# Mutating a minibinder against a Clostridium peptidylprolyl isomerase

The target was a peptidylprolyl isomerase from an unclassified Clostridium, possibly just one domain of it. The starting binder was a helical protein of 94 residues.

Target sequence: MSYFEKANNLYNDKEYKKAIDIYKKAIAIKENETASLYNTAVCFIKLQDYDNAIPLLKEALKSKADSRYFFNLGYCHAMLKNTKKALIYFNTAWALDNNDYECEKAINLIIKNLK

Starting binder: MNIKKLIKRKREKVENDPNVDLEELKEYTEDLIKDAEEYIEDVEKELKDLHYDDEESKKEEEKVRKILEKNKKQAKEEKKDLKELLKKIKKKMS

Computed backbone of the complex, before any changes:
Amino acid sequence: MSYFEKANNLYNDKEYKKAIDIYKKAIAIKENETASLYNTAVCFIKLQDYDNAIPLLKEALKSKADSRYFFNLGYCHAMLKNTKKALIYFNTAWALDNNDYECEKAINLIIKNLK
Amino acid sequence: MNIKKLIKRKREKVENDPNVDLEELKEYTEDLIKDAEEYIEDVEKELKDLHYDDEESKKEEEKVRKILEKNKKQAKEEKKDLKELLKKIKKKMS
Repeated sequence: MSYFEKANNLYNDKEYKKAIDIYKKAIAIKENETASLYNTAVCFIKLQDYDNAIPLLKEALKSKADSRYFFNLGYCHAMLKNTKKALIYFNTAWALDNNDYECEKAINLIIKNLK
Repeated sequence: MNIKKLIKRKREKVENDPNVDLEELKEYTEDLIKDAEEYIEDVEKELKDLHYDDEESKKEEEKVRKILEKNKKQAKEEKKDLKELLKKIKKKMS
């Protein structure tokens, strides 16, 4: 079983701290590197550790401009009270996938709070 | 910032609602202009910091750059619309 598969099993069992340790091993040997970076960031988000999730998402974007990565960047910044930066990332995710209802909802909620 | 509909709704209140609190709307519009300025500055910082080291990543970098430039242009148009709204509010108050 690969490190990536072991970490996925730990993630599915909600053992996020352990999953992070194993995803980092997958990253170190470049095993499913982009997916491992993303999944590590999601683990940090589940642990409410938004500051550690952000650089991992940015690294994953170097390989693929993915709406999910931008959405999670927006979410992390929103939780850190960086509302304007959150809006930038949500608008970027929306530009990549206009059918993303969750992204549209997040944008509208921020705009409503600007009132 | 994706606030064109919000600006439209506020413009319609200025034009059509005889009970609108023009002083409150003026202050709100001034705050939105400041928010737009901050948003534009933050997009410019994202553009300045946007650099991927790997040659294979340059296509993705350019894709992201184009989206951020479009977002900035839209925010500048919205800021202009807000300034025009503010002028209309001030004229109606005088």

The site ran across the target's helices and adjoining loops, from Glu59 to the terminal Lys115, and mixed hydrophobic side chains with polar ones and several lysines. Every structure and binding effect described here was predicted by computation, not measured. Each round made a single mutation in the best binder so far, called the running best.

## Round 1: Y28E

Predicted binding improved after Y28E. Tyr28, in the binder's second helix, had rested against the target's Lys115 and hydrogen-bonded to its backbone. Glutamate only grazed that lysine, while the binder's Leu6 gained contact with it. A negative charge may suit this lysine-rich end of the target, although no salt bridge appeared. Y28E was carried forward.

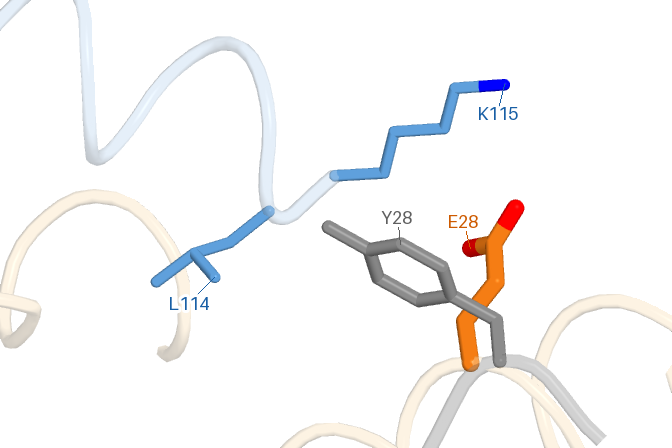
Y28E near Leu114 and Lys115, with the old side chain in gray, the new one in orange and target residues in blue. Each close-up shows one of several predicted models, with close polar atoms joined by dashes; only those that persist from model to model count as bonds in the text.

## Round 2: Y39F

With Y39F in place, the running best remained the better binder in the prediction. Phenylalanine kept this second-helix position against the target's Leu87 and Ile88, but lacked the hydroxyl that had bonded to the target's Asn91. That loss probably mattered, and a new hydrogen bond from the binder's Asn71 to the target's Thr92 did not make up for it.

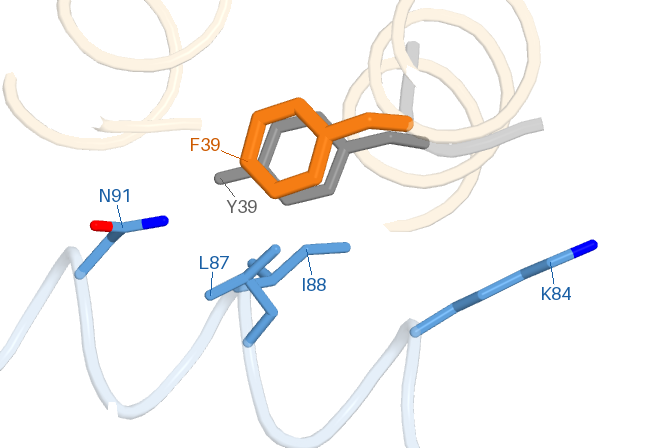
Y39F beside the target's Lys84, Leu87, Ile88 and Asn91.

## Round 3: I3K

Grafting I3K onto the running best loosened its modelled grip. Ile3, in the binder's opening loop, had leaned on the target's Ile111, whereas lysine found no lasting partner. Binder contacts with the target's Lys84 and Leu114 also went, including a salt bridge from Glu38 to Lys84. A charged side chain seemed a poor match for the hydrophobic spot.

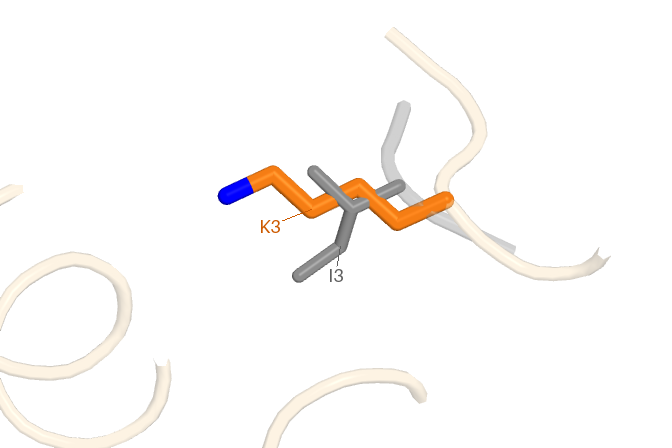
I3K, with the old binder laid onto the new pose and no target residue near enough to draw.

## Round 4: Y52V

Next came Y52V, and predicted binding declined. Tyrosine and valine both touched the target's Lys62 from the loop between the binder's second and third helices, so the contacts did not explain the drop.

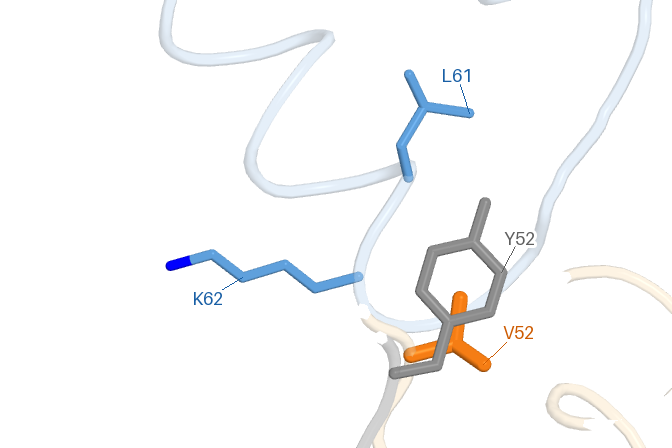
Y52V near the target's Leu61 and Lys62, with the old binder laid onto the new pose.

## Round 5: M1N

The binder bearing M1N was predicted to engage the target far less tightly than the running best. Its first residue had lain against the target's Leu87, and the shorter, polar asparagine made no stable contact. The binder's Asn2 gained a hydrogen bond to the target's Asn108, apparently a poor trade for the hydrophobic contact.

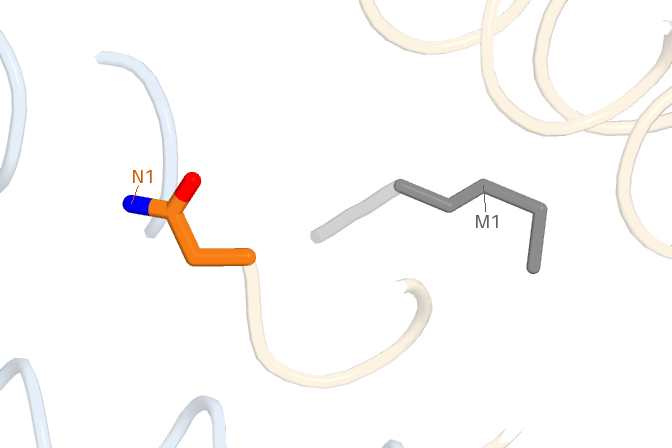
M1N, with the old binder laid onto the new pose and no target residue within drawing range.

## Round 6: Y39M

Computed binding deteriorated sharply after Y39M. Like phenylalanine, methionine reached the target's Leu87 and Ile88 but lost the bond to Asn91. The binder's Glu60 also traded its hydrogen bond to the backbone of the target's Ala65 for simple contact. The steeper fall suggested that tyrosine's rigid ring mattered along with its hydroxyl.

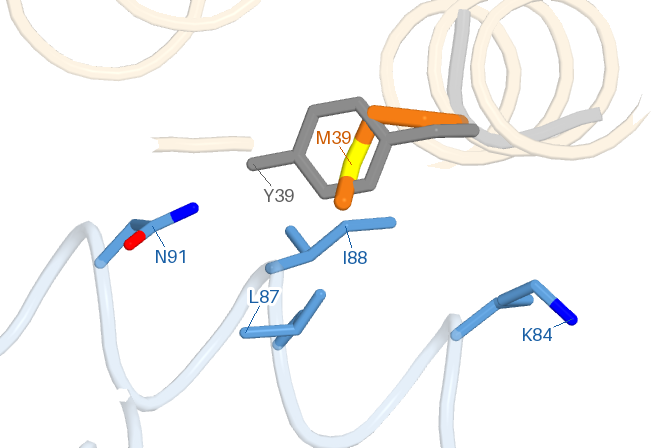
Y39M among the target's Lys84, Leu87, Ile88 and Asn91.

## Round 7: I67M

Set against I67M, the running best was still the stronger predicted binder. Ile67, in the binder's third helix, had covered the target's Thr92, Ala95 and Leu96. Methionine missed Thr92, and farther away the binder's Asp35 lost its salt bridge to the target's Lys84. Isoleucine's compact, branched shape probably fitted the patch better than a flexible chain.

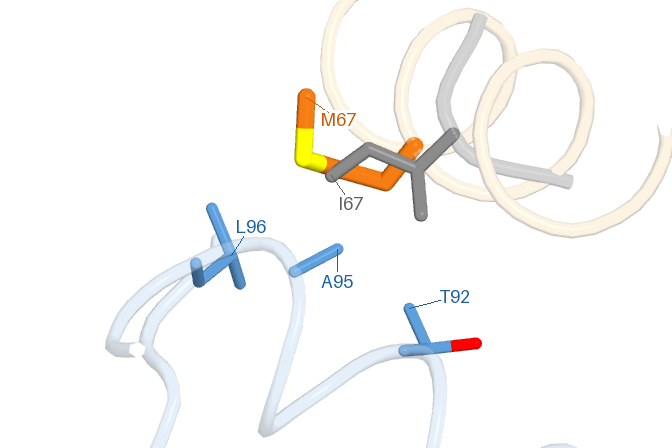
I67M facing the target's Thr92, Ala95 and Leu96.

## Round 8: E46P

Introducing E46P greatly weakened the modelled grip. Glu46, in the binder's second helix, had formed a salt bridge with the target's Lys85 and had both touched and hydrogen-bonded to Tyr89. The binder now sat differently, with proline against the target's Leu61 and Ala65. Proline could make neither polar interaction and may also have distorted the helix.

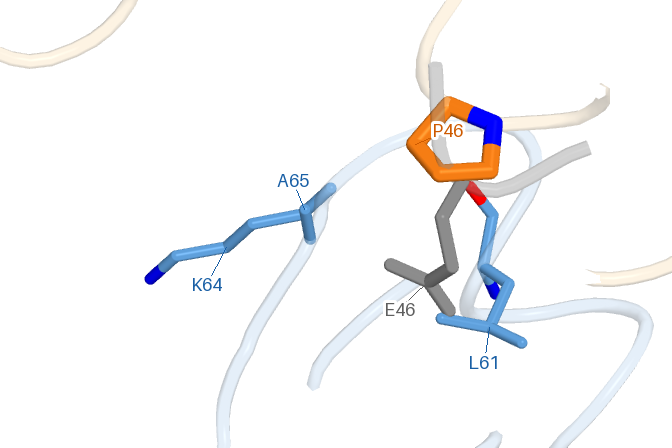
E46P near the target's Leu61, Lys64 and Ala65, with the old binder laid onto the new pose.

## Round 9: N71S

The mutation N71S brought no appreciable change in predicted binding. Asn71, in the binder's third helix, had only brushed the target's Asn91 and Thr92, so little seemed to be lost when the shorter serine fell out of contact. The running best kept its asparagine.

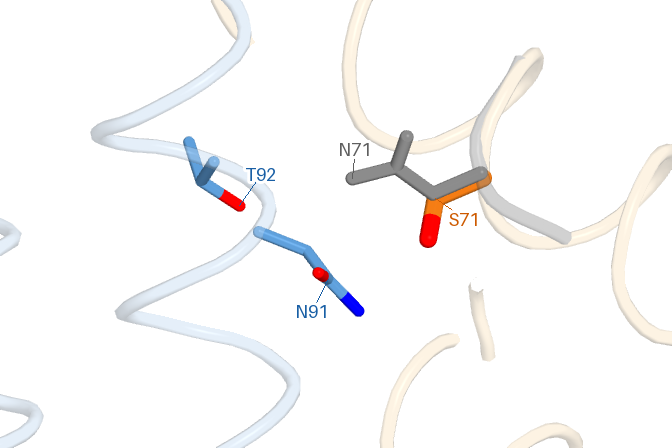
N71S near the target's Asn91 and Thr92.

## Round 10: I67R

The I67R binder was expected to hold the target far less tightly than the running best. Arginine kept contact with the target's Ala95 and bonded to the backbone of Asn91, but abandoned Thr92 and Leu96. The binder also lost Tyr39's bond to Asn91 and Glu46's salt bridge to Lys85. A long, charged side chain probably could not settle on this largely nonpolar patch without disturbing the wider interface.

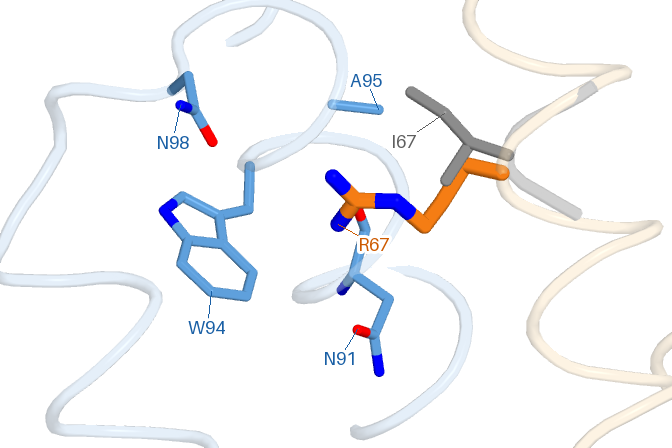
I67R near the target's Asn91, Trp94, Ala95 and Asn98, with the old binder laid onto the new pose.

## Round 11: I3Y

Predicted binding worsened after I3Y. Tyrosine preserved the contact with the target's Ile111 and added Leu114, while the binder's Leu6 came away from the target's Lys115. Together with I3K, this suggested a preference for a modest aliphatic side chain, since reaching more of the target had not helped.

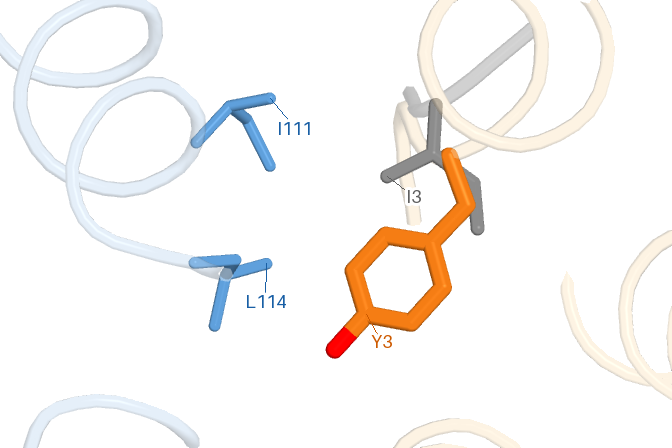
I3Y beside the target's Ile111 and Leu114.

## Round 12: V43L

With V43L, the running best was outperformed in predicted binding. Both side chains met the target's Ile88 from the binder's second helix, but leucine reaches farther and is more comfortable in a helix, either of which may have helped.

Elsewhere, the binder's Asn2 gained a hydrogen bond to the target's Asn91 and contact with Ile111, and the binder's Tyr52 bonded to the backbone of the target's Leu61. The binder gave up Leu6's contact with Lys115 and Glu46's salt bridge to Lys85. V43L joined Y28E in the running best.

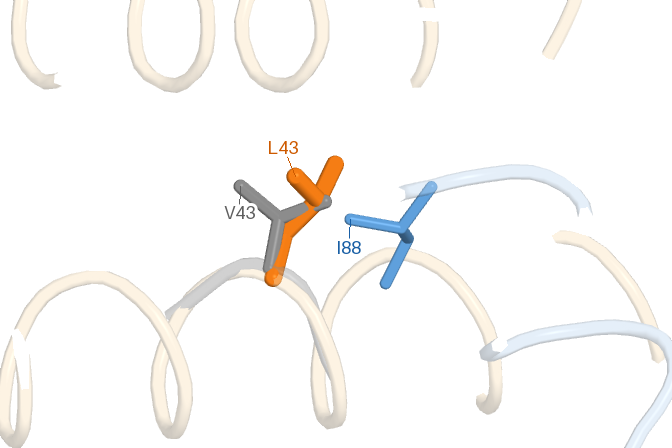
V43L next to the target's Ile88.

## Round 13: E46Q

Adding E46Q to the new running best loosened its computed grip. Glutamate had still been touching and hydrogen-bonding to the target's Tyr89, whereas glutamine merely skimmed Lys85, Ile88 and Tyr89. The binder's Asn2 and Lys10 also lost target contacts. With the salt bridge already absent, the likelier explanation was that a charged carboxylate accepted tyrosine's hydrogen bond better than an amide.

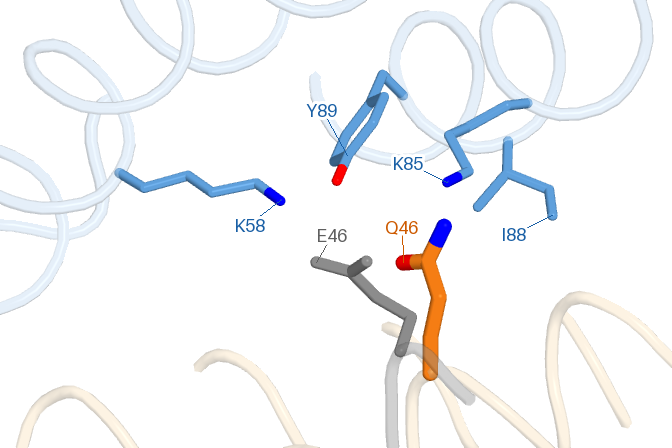
E46Q near the target's Lys58, Lys85, Ile88 and Tyr89.

## Round 14: I67N

The next mutation was I67N, and the result was a steep decline in predicted binding. Like arginine, asparagine touched the target's Ala95 and bonded to the backbone of Asn91 while losing Thr92 and Leu96. The binder's Val64 picked up those contacts without rescuing the design. A backbone hydrogen bond again seemed no substitute for isoleucine's hydrophobic fit.

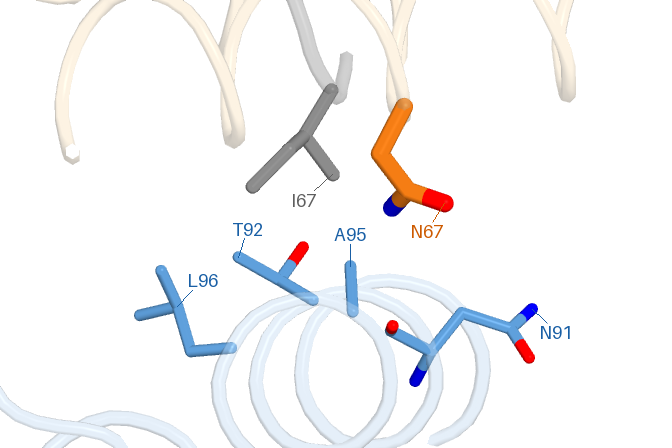
I67N among the target's Asn91, Thr92, Ala95 and Leu96.

## Round 15: Y52R

The binder bearing Y52R was modelled to bind about as tightly as the running best. Arginine retained tyrosine's hydrogen bond to the backbone of the target's Leu61 and its contact with Lys62, though it no longer nestled against Leu61. The ring appeared dispensable, but the mutation was not kept.

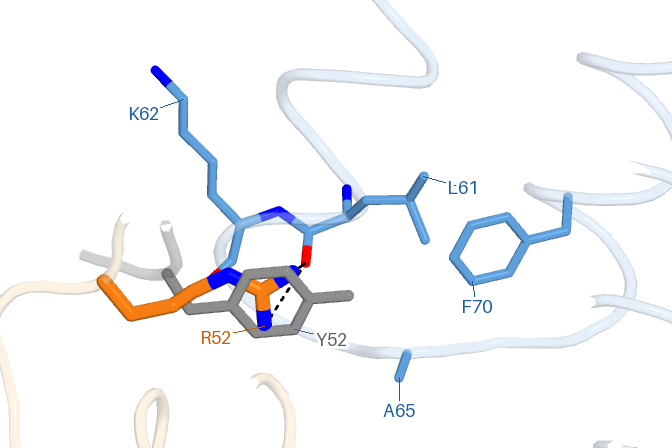
Y52R near the target's Leu61, Lys62, Ala65 and Phe70.

## Round 16: L32E

Predicted binding fell sharply after L32E. Leu32, in the binder's second helix, had pressed against the target's Lys115, and glutamate made no lasting contact. The binder's Lys10 lost its bond to that lysine's backbone, and Asn2 let go of the target too. Leucine may have been covering the lysine's hydrocarbon chain or supporting the binder's own fold, so an acid that suited position 28 did not suit position 32.

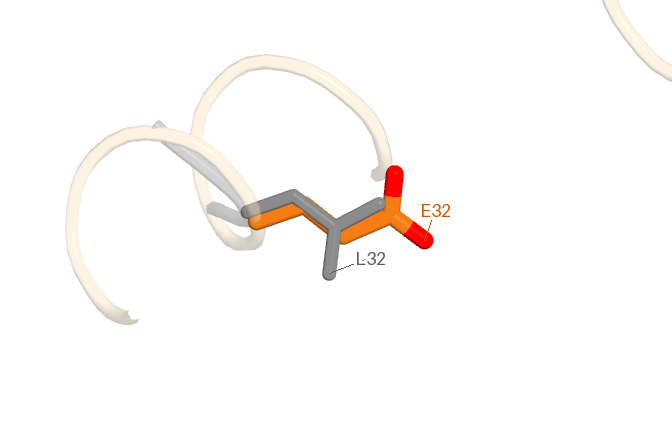
L32E, with the old binder laid onto the new pose and no target residue close enough to show.

## Round 17: E46V

Against E46V, the running best remained the better predicted binder. Valine touched the target's Tyr89 but could not hydrogen-bond to it. The binder's Met1 regained contact with the target's Leu87, while Asn2 lost its bond to the target's Asn91. Every replacement for Glu46 had lost the Tyr89 hydrogen bond, pointing to it as a likely contributor.

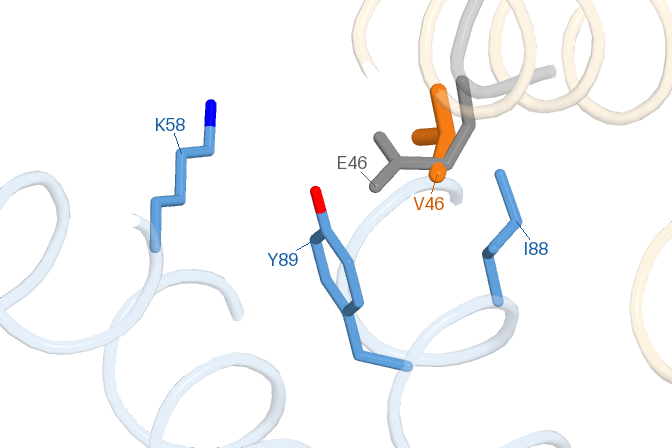
E46V near the target's Lys58, Ile88 and Tyr89.

## Round 18: Y52N

Grafting on Y52N left the modelled grip essentially unchanged, even though asparagine gave up tyrosine's contacts with the target's Leu61 and Lys62. Those contacts therefore seemed to contribute little. Valine's earlier decline, which came before V43L was added, remained unexplained. The running best kept Tyr52.

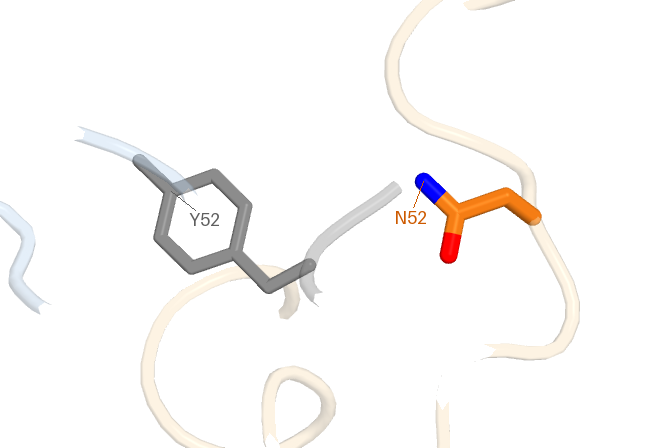
Y52N, with the old binder laid onto the new pose and no target residue near enough to include.

## Round 19: D53I

The mutation D53I made no clear difference to predicted binding. Asp53, in the binder's loop, had touched the target's Lys62 while sitting near the like-charged Glu59. Isoleucine removed that pairing, kept the lysine contact and gained a hydrogen bond between its own backbone and that of Lys62. These apparent gains did not show in the outcome, and the mutation was left out.

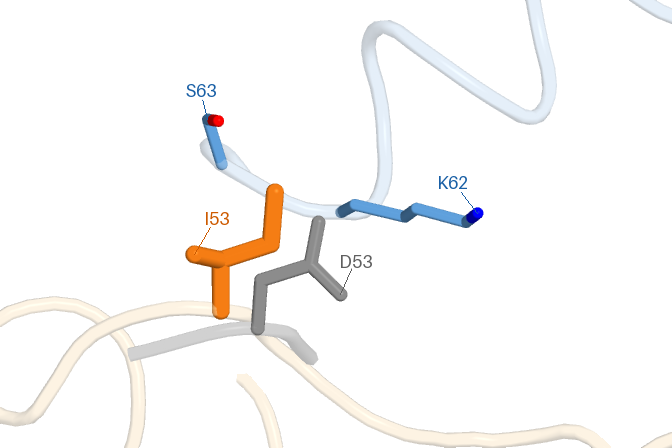
D53I beside the target's Lys62 and Ser63.

## The final design

The best design overall carried Y28E and V43L. It was predicted to bind far better than the starting binder, and its interface was modelled with confidence.

Final binder: MNIKKLIKRKREKVENDPNVDLEELKEETEDLIKDAEEYIEDLEKELKDLHYDDEESKKEEEKVRKILEKNKKQAKEEKKDLKELLKKIKKKMS

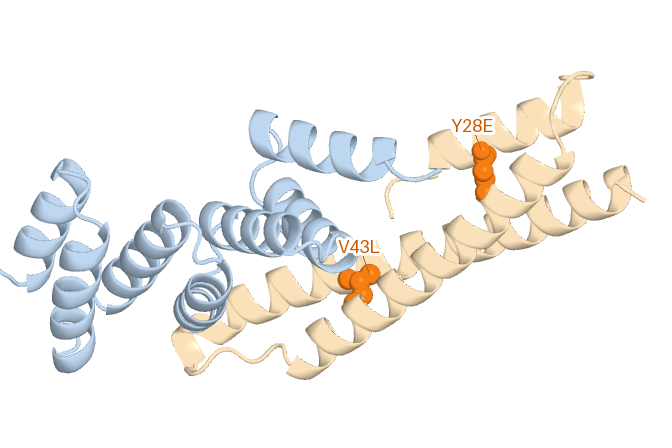
The whole final complex, with the target in pale blue, the binder in pale orange and the side chains that differ from the start as orange spheres.

## What this target wants from a binder

The predictions favored well-fitted hydrophobic side chains supported by specific hydrogen bonds. In the binder's second helix, that meant tyrosine at 39 to cover the target's Leu87 and Ile88 and bond to Asn91, leucine at 43 against Ile88, and glutamate at 46 to bond to Tyr89. In the third helix, isoleucine at 67 suited the target's Thr92, Ala95 and Leu96 better than any replacement tried.

Near the target's Lys115, the predictions favored glutamate over tyrosine at binder position 28, but leucine over glutamate at 32. They also favored keeping the binder's Met1 and Ile3, although neither made a steady target contact in the final model. The binder's Asp35 and Glu38 formed salt bridges with the target's Lys84, but were never mutated.

Binder positions 53 and 71 tolerated the substitutions tried, and 52 accepted arginine or asparagine, though valine fared worse in an earlier design. The costliest choices in the predictions were polar or charged residues at 1, 32 and 67, methionine at 39 and proline at 46.